A phenylalanine on a β-strand, with two glutamates nearby, marked the site where a nanobody was modelled against the Agenet-like domain from Macleaya cordata.

Target sequence: MEFSRGERVEISIKQKDFYGSYYTGKFLSGVGLNKFLVEYETLRSNRCETSRITDIVDAPNVRPFPPEVKVTDFSLHDIVDAYENDAWWVGTISGIINSTNYYVYFENTGEIFAYPNSDLRVHQELVNGNWVVSHKKGLK

Starting nanobody: QVQLVESGGGLVQPRGSLRLSCAASGFTVDDYRMSWYRQAPGKEREMVSTIKARDDETNYSDSVKGRFTISRDNAKNTVYLHMNSLKPEDTAVYYCNARSLLDNPWGQGTQVTVSS

Folding the sequences together gives this model.
């Protein structure tokens, strides 16, 4: 995947505690073989107050920022991303509080928390250059 | 710099209680979903409790529900884990973490040992 400097991207963090996360950032440059220099949009430096964090990441873990998919409501078992702690975290709708608030189950940790729809988005995967919406085939 | 310092562990009898503390510096704990993890010898680190950013919504693993309580004191920038009805299987090193790319701010942890 080839990016232009300043292009908005997402970085997938493959470490165990971060599985299912996407951090928003900007592509800055290629670095050697198969690595990118990126700047995170919302992460702060170790000093926490003054500067954005840059990182050198494996190129396969970087994707374009996904297109917006507008939905009126989420349904039980829909695969979503919930925004928290500077990232989008993959989960499933496990409960409907009302039209604007939902419970999300995070399989990696077993956690269930409530999120407003403004912090939720449809989960998408980039497959062979095409964005696909993840469908929950089996309703439970 | 970002630091997390766990304390309050020790040796305790079964059915006993402990309070763990996680003092944070370099960031505000109220801005982040904060979690307690534990790691027993030869096992992978597992999440035991989480408190949501900016509100007091909490989550617990099945193994600790009803026995452990997580809380946050924003004035002290500290997260607590109140552990009651302790069992030998709760023996582990306990860590707190923000679950963010804050340069992976894992502390040294605090050892909890429940006698068998």

All structures and outcomes here are a structural model's predictions, plausible but not verified by experiment. Numbering runs sequentially along each chain, without an antibody scheme.

That phenylalanine, target F113, and the glutamates E84 and E111 met the binder's CDR2 and R33 of CDR1. In CDR3, binder L101 lay against a hydrophobic patch formed by target I13, F18, Y23, Y40 and L43. Each variant was made from, and compared with, the best design so far, called the reference.

## Variant 1

R99->V + L101->P in CDR3 lowered predicted affinity. Valine rested on target F18 but could not keep arginine's salt bridge to target E111, while proline covered the hydrophobic patch except for Y40. Either loss may have mattered.

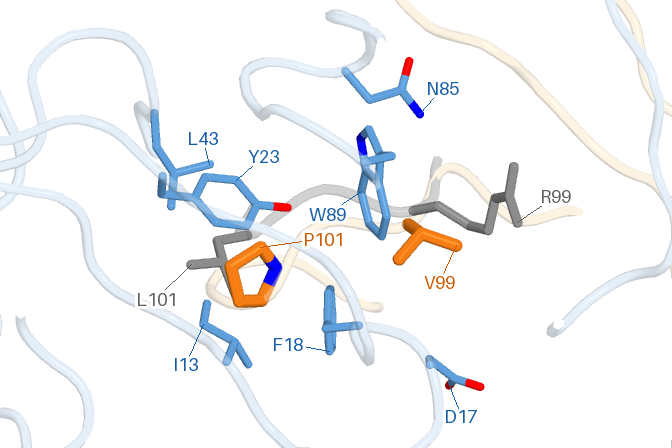
L101->P and R99->V near target I13, F18, Y23 and L43, with old side chains gray, new ones orange and target residues blue. In every panel, a dashed line is a polar contact in that particular model; the description keeps to bonds found in a majority of the models.

## Variant 2

D31->Q + R99->K + L101->S + D103->Y gave a poorer predicted binder, which could not be placed reliably. Lysine preserved the charge that had paired with target E111, but a small, polar serine was probably ill suited to the hydrophobic patch.

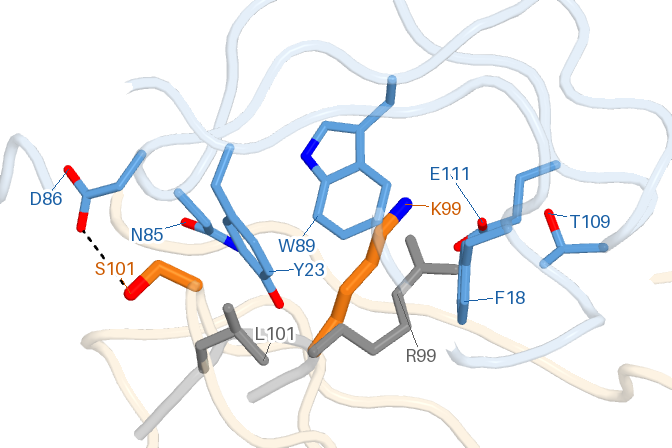
R99->K and L101->S with target F18, Y23 and E111.

## Variant 3

With G26->L + F27->N + R33->V + R99->I, the modelled interaction got weaker. The arginines had formed salt bridges with target E84 and E111. The nanobody now adopted a different pose, with both of their nonpolar substitutes against target L37.

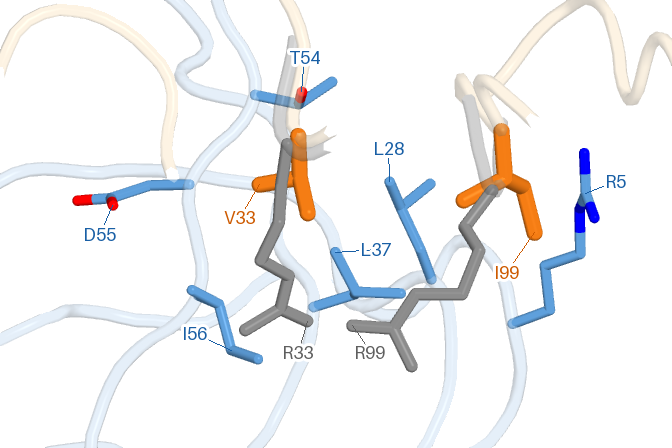
R33->V and R99->I near target R5, L37 and I56, with the old binder laid onto the new pose.

## Variant 4

T58->L + N59->R + R99->T + S100->D brought a large predicted loss, and no dependable pose emerged. Binder S100 had hydrogen-bonded to target D86, which an aspartate might repel, and arginine may have been too long for N59's place against target E111 and F113.

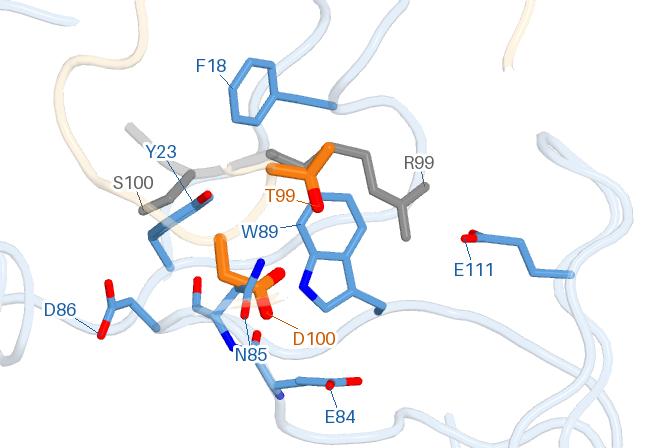
S100->D and R99->T overlaid on the reference pose, near target D86 and E111.

## Variant 5

D31->E + Y32->F + L101->Y was predicted to be severely damaging. Phenylalanine lacked the hydroxyl of CDR1's Y32, which had hydrogen-bonded to target D86, and tyrosine at 101 may have crowded the hydrophobic patch. The pose was too uncertain to check either idea.

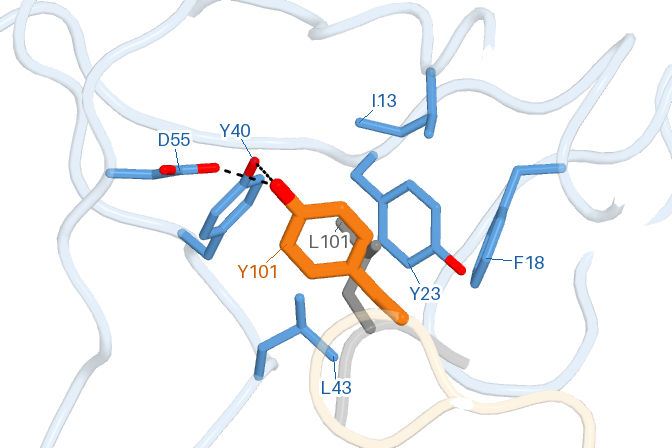
L101->Y among target I13, F18, Y23, Y40 and L43.

## Variant 6

Predicted affinity fell sharply with T50->E + K52->G + N59->G + A98->Y, and the binding geometry was unresolved. The glycines removed CDR2 side chains that had covered target F113. Glutamate replaced a hydrogen-bond partner of target E111, probably bringing like charges together.

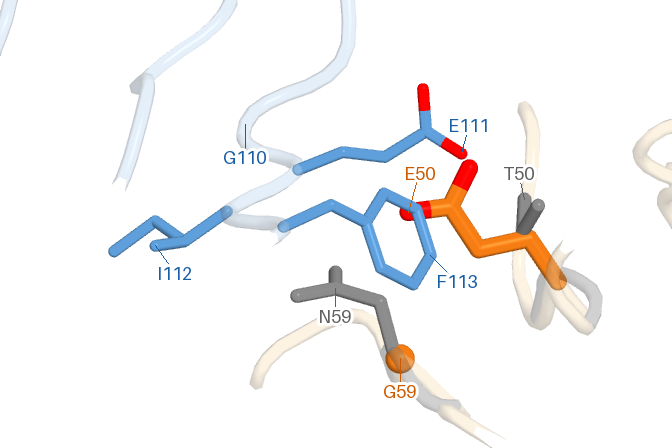
N59->G and T50->E overlaid on the reference pose, beside target E111 and F113.

## Variant 7

G26->S + R33->W + T58->I + R99->H made a much poorer predicted binder, with no trustworthy placement. Tryptophan is neutral and histidine mostly so, making them unlikely substitutes for the arginines paired with target E84 and E111.

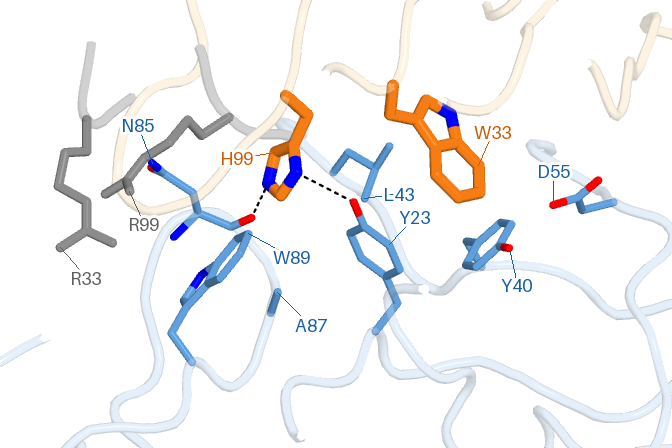
R99->H and R33->W with target Y23, Y40, N85 and W89.

## Variant 8

A53->S + E57->Q + R99->G + L101->P raised predicted affinity and became the reference. In CDR2, serine kept the backbone hydrogen bond to target E84 and added another through its hydroxyl. Glutamine removed a negative charge near this acidic surface and extended its packing to target A114, while binder K52 gained a salt bridge to target E84.

In CDR3, glycine traded the salt bridge to target E111 for a backbone hydrogen bond to target Y23, and proline occupied the hydrophobic patch. Proline had also appeared in variant 1, so it did not ensure a gain, and no single replacement could be credited.

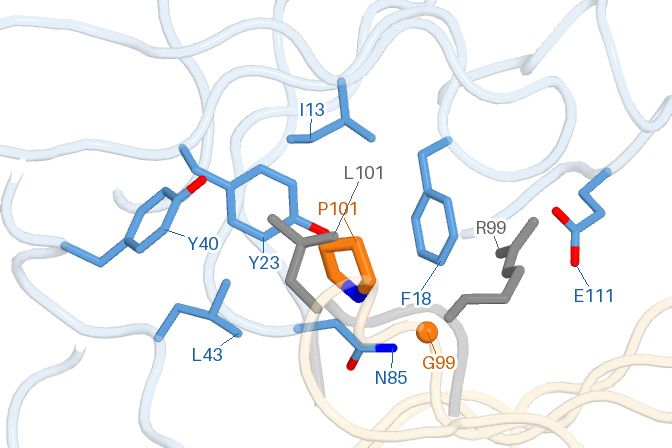
L101->P and R99->G with target F18, Y23, L43 and E111.

## Variant 9

The modelled interaction became much weaker with R33->L + S100->R + L102->F, and no clear pose remained. Leucine removed a positive charge beside target E84. The larger CDR3 side chains may also have fitted badly, particularly where binder L102 had nestled against target Y40, L43 and I53.

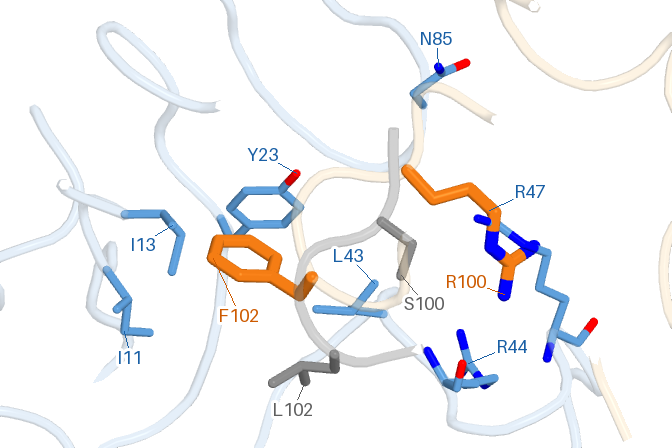
L102->F and S100->R overlaid on the reference pose, near target Y23, L43 and R47.

## Variant 10

G99->R + D103->N was predicted to be tolerated, with essentially no change, and the reference stayed. The restored arginine lay against target F18 and W89 instead of pairing with E111. That packing may have offset the lost backbone hydrogen bonds to target Y23 and N85, and binder K52's lost salt bridge.

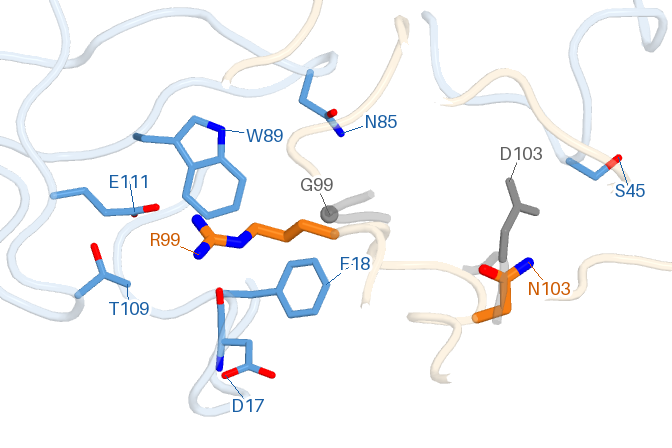
G99->R and D103->N with target F18, S45 and W89.

## Variant 11

S53->Y + N59->D + G99->P + S100->W caused a steep predicted loss and left the pose in doubt. Tyrosine replaced the small serine bonded to target E84, and aspartate put negative charge beside target E111. Proline may also have distorted the backbone that had bonded to target Y23.

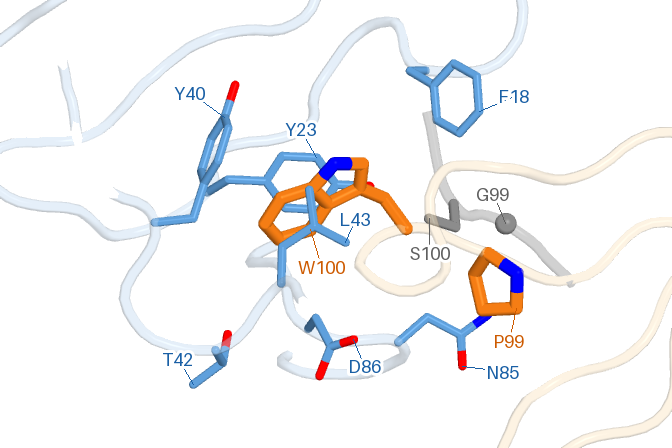
S100->W and G99->P overlaid on the reference pose, near target F18, Y23 and L43.

## Variant 12

Predicted affinity dropped far below the reference with G26->L + R33->W + T50->V + P101->M. In a shifted pose, tryptophan still reached target E84 and F113, but valine lacked threonine's hydroxyl for bonding to target E111. Methionine only grazed target Y23, giving up proline's hold on the hydrophobic patch.

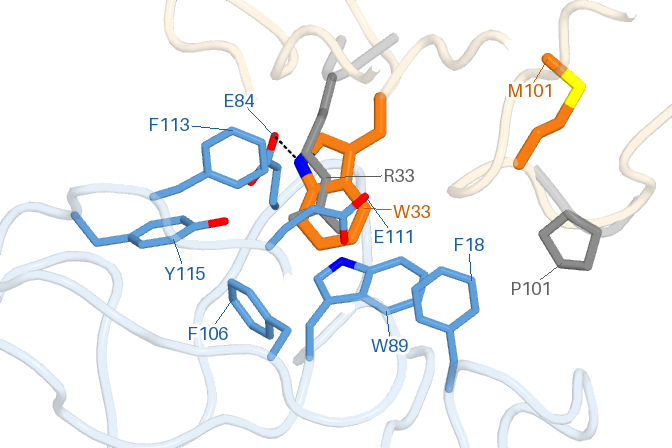
R33->W and P101->M with target F18, E84, F106 and F113.

## Variant 13

D55->S + L102->V + N104->T yielded a predicted gain and was carried forward. Valine still met target Y40 and L43 but no longer I53, and binder positions 55 and 104 made no lasting contact. Binder N59 also lost its hydrogen bond to the target I112 backbone. The contacts did not explain the gain, although less negative charge might suit this acidic site.

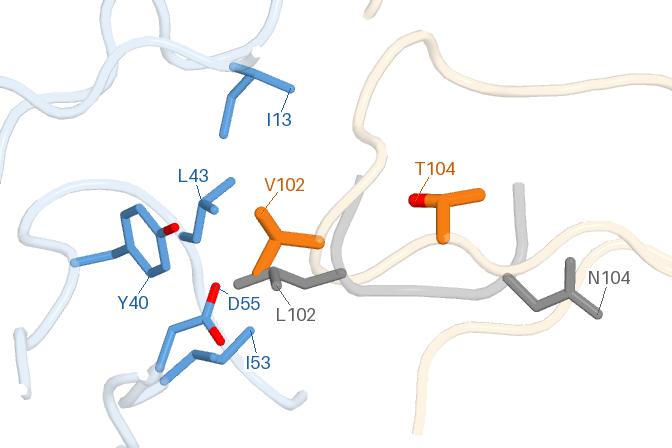
L102->V and N104->T with target Y40, L43 and I53.

## Variant 14

N59->T + N97->E + G99->S was predicted to be highly damaging, and the nanobody had no convincing placement. Branched threonine may have fitted target E111 and F113 less well than asparagine. Glutamate added charge near target F18, and serine may have restricted the backbone that had bonded to target Y23.

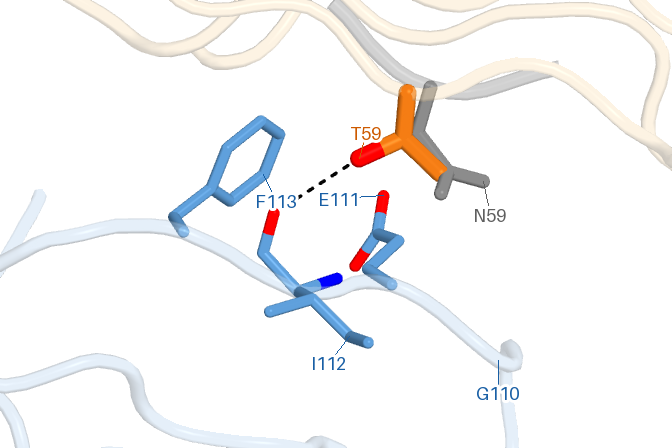
N59->T beside target E111, I112 and F113.

## Variant 15

K52->R + P101->L + D103->G produced a far poorer predicted binder. Yet arginine added a salt bridge to target D119, and leucine spread across the hydrophobic patch. Binder position 103 lost its packing against target I53, and binder V102 against target Y40, but these changes hardly explained so large a fall. New contacts alone were a poor guide.

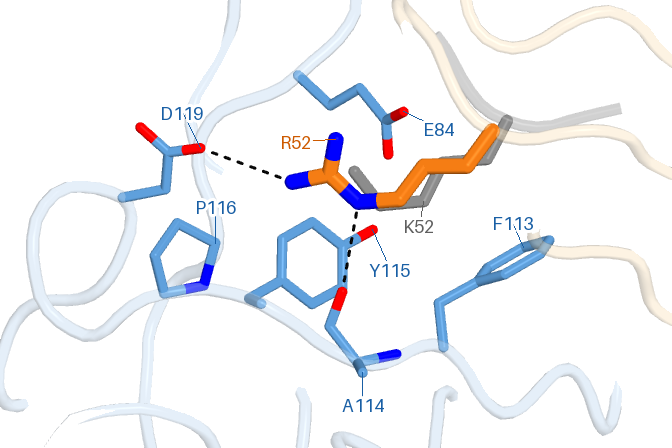
K52->R with target E84, F113, Y115 and D119.

## Variant 16

With G26->Y + S35->P in CDR1, the modelled interaction got stronger, and this variant became the reference. Tyrosine, like glycine, only brushed target N46 and R47, and position 35 made no steady contact before or after. The effect may have been indirect: binder R33 switched its salt bridge from target E84 to E111, and binder P101 regained target L43.

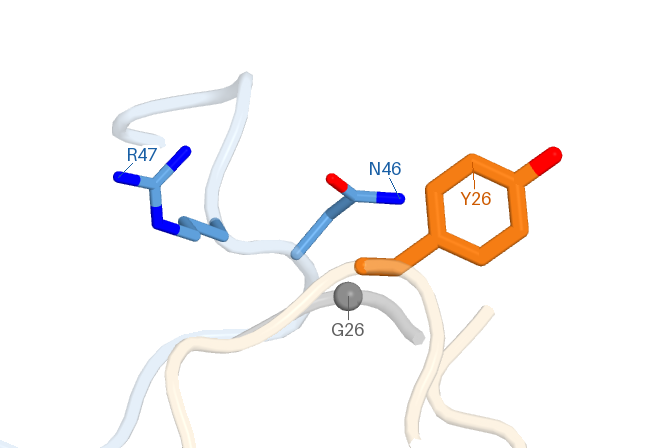
G26->Y near target N46 and R47.

## Variant 17

A large predicted loss followed D31->S + N59->G + G99->D. Glycine gave up asparagine's packing against target E111 and F113, and binder K52 lost its salt bridge to target E84. Aspartate scarcely reached target F18 and N85, probably leaving its charge uncompensated.

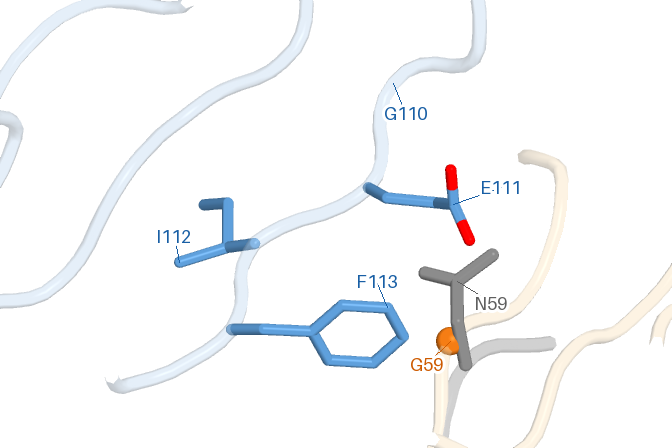
N59->G beside target E111 and F113.

## Variant 18

R33->T + T50->L + P101->V + V102->Y greatly weakened the modelled interaction, leaving no reliable pose. The first two replacements removed the groups that had formed a salt bridge and a hydrogen bond with target E111. Tyrosine may also have been too bulky for valine's place against target Y40 and L43.

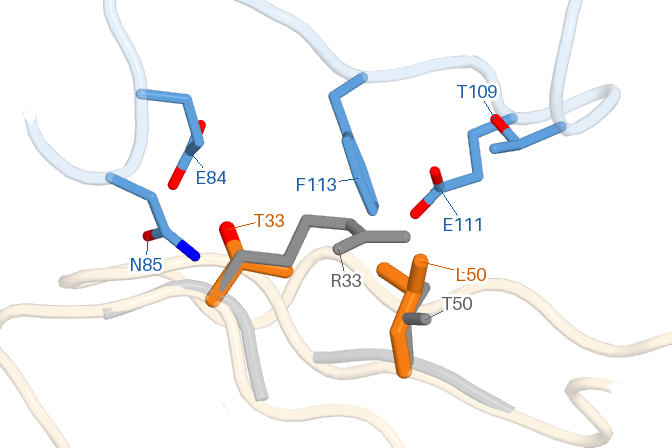
R33->T and T50->L overlaid on the reference pose, near target E84, N85 and E111.

## What the target wanted

Variant 16 was the best design, a far better predicted binder than the start. It combined its own replacements with those of variants 8 and 13.

Final nanobody: QVQLVESGGGLVQPRGSLRLSCAASYFTVDDYRMPWYRQAPGKEREMVSTIKSRSDQTNYSDSVKGRFTISRDNAKNTVYLHMNSLKPEDTAVYYCNAGSPVDTPWGQGTQVTVSS

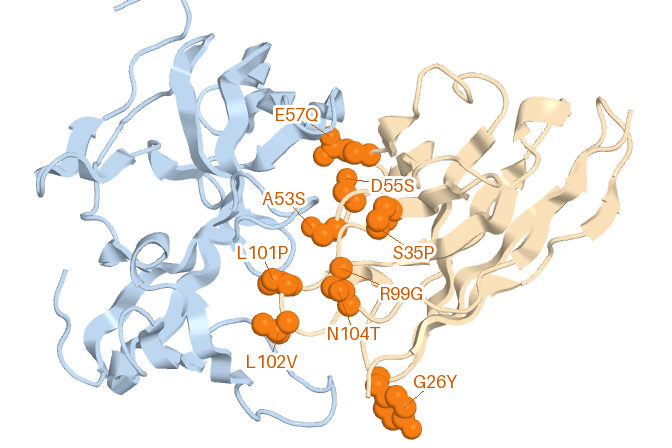
The whole final complex, with the target pale blue, the binder pale orange and side chains that differ from the start as orange spheres.

Around target E84, E111 and F113, the predictions favored positive or neutral polar binder residues: R33 and K52 for salt bridges, T50 and S53 for hydroxyl hydrogen bonds, and the amides Q57 and N59 for packing against the aromatic ring. Binder Y32 supplied a hydrogen bond to target D86, and framework M47 rested on target T109 and E111. At the hydrophobic patch, they favored compact nonpolar residues, binder P101 and V102, with glycine or arginine acceptable at 99.

The predictions disfavored variants that removed binder R33, replaced T50 or N59, added acidic residues at the interface, or put aromatic side chains at positions 100 to 102. Because replacements always came in groups, each preference remained an inference from combinations.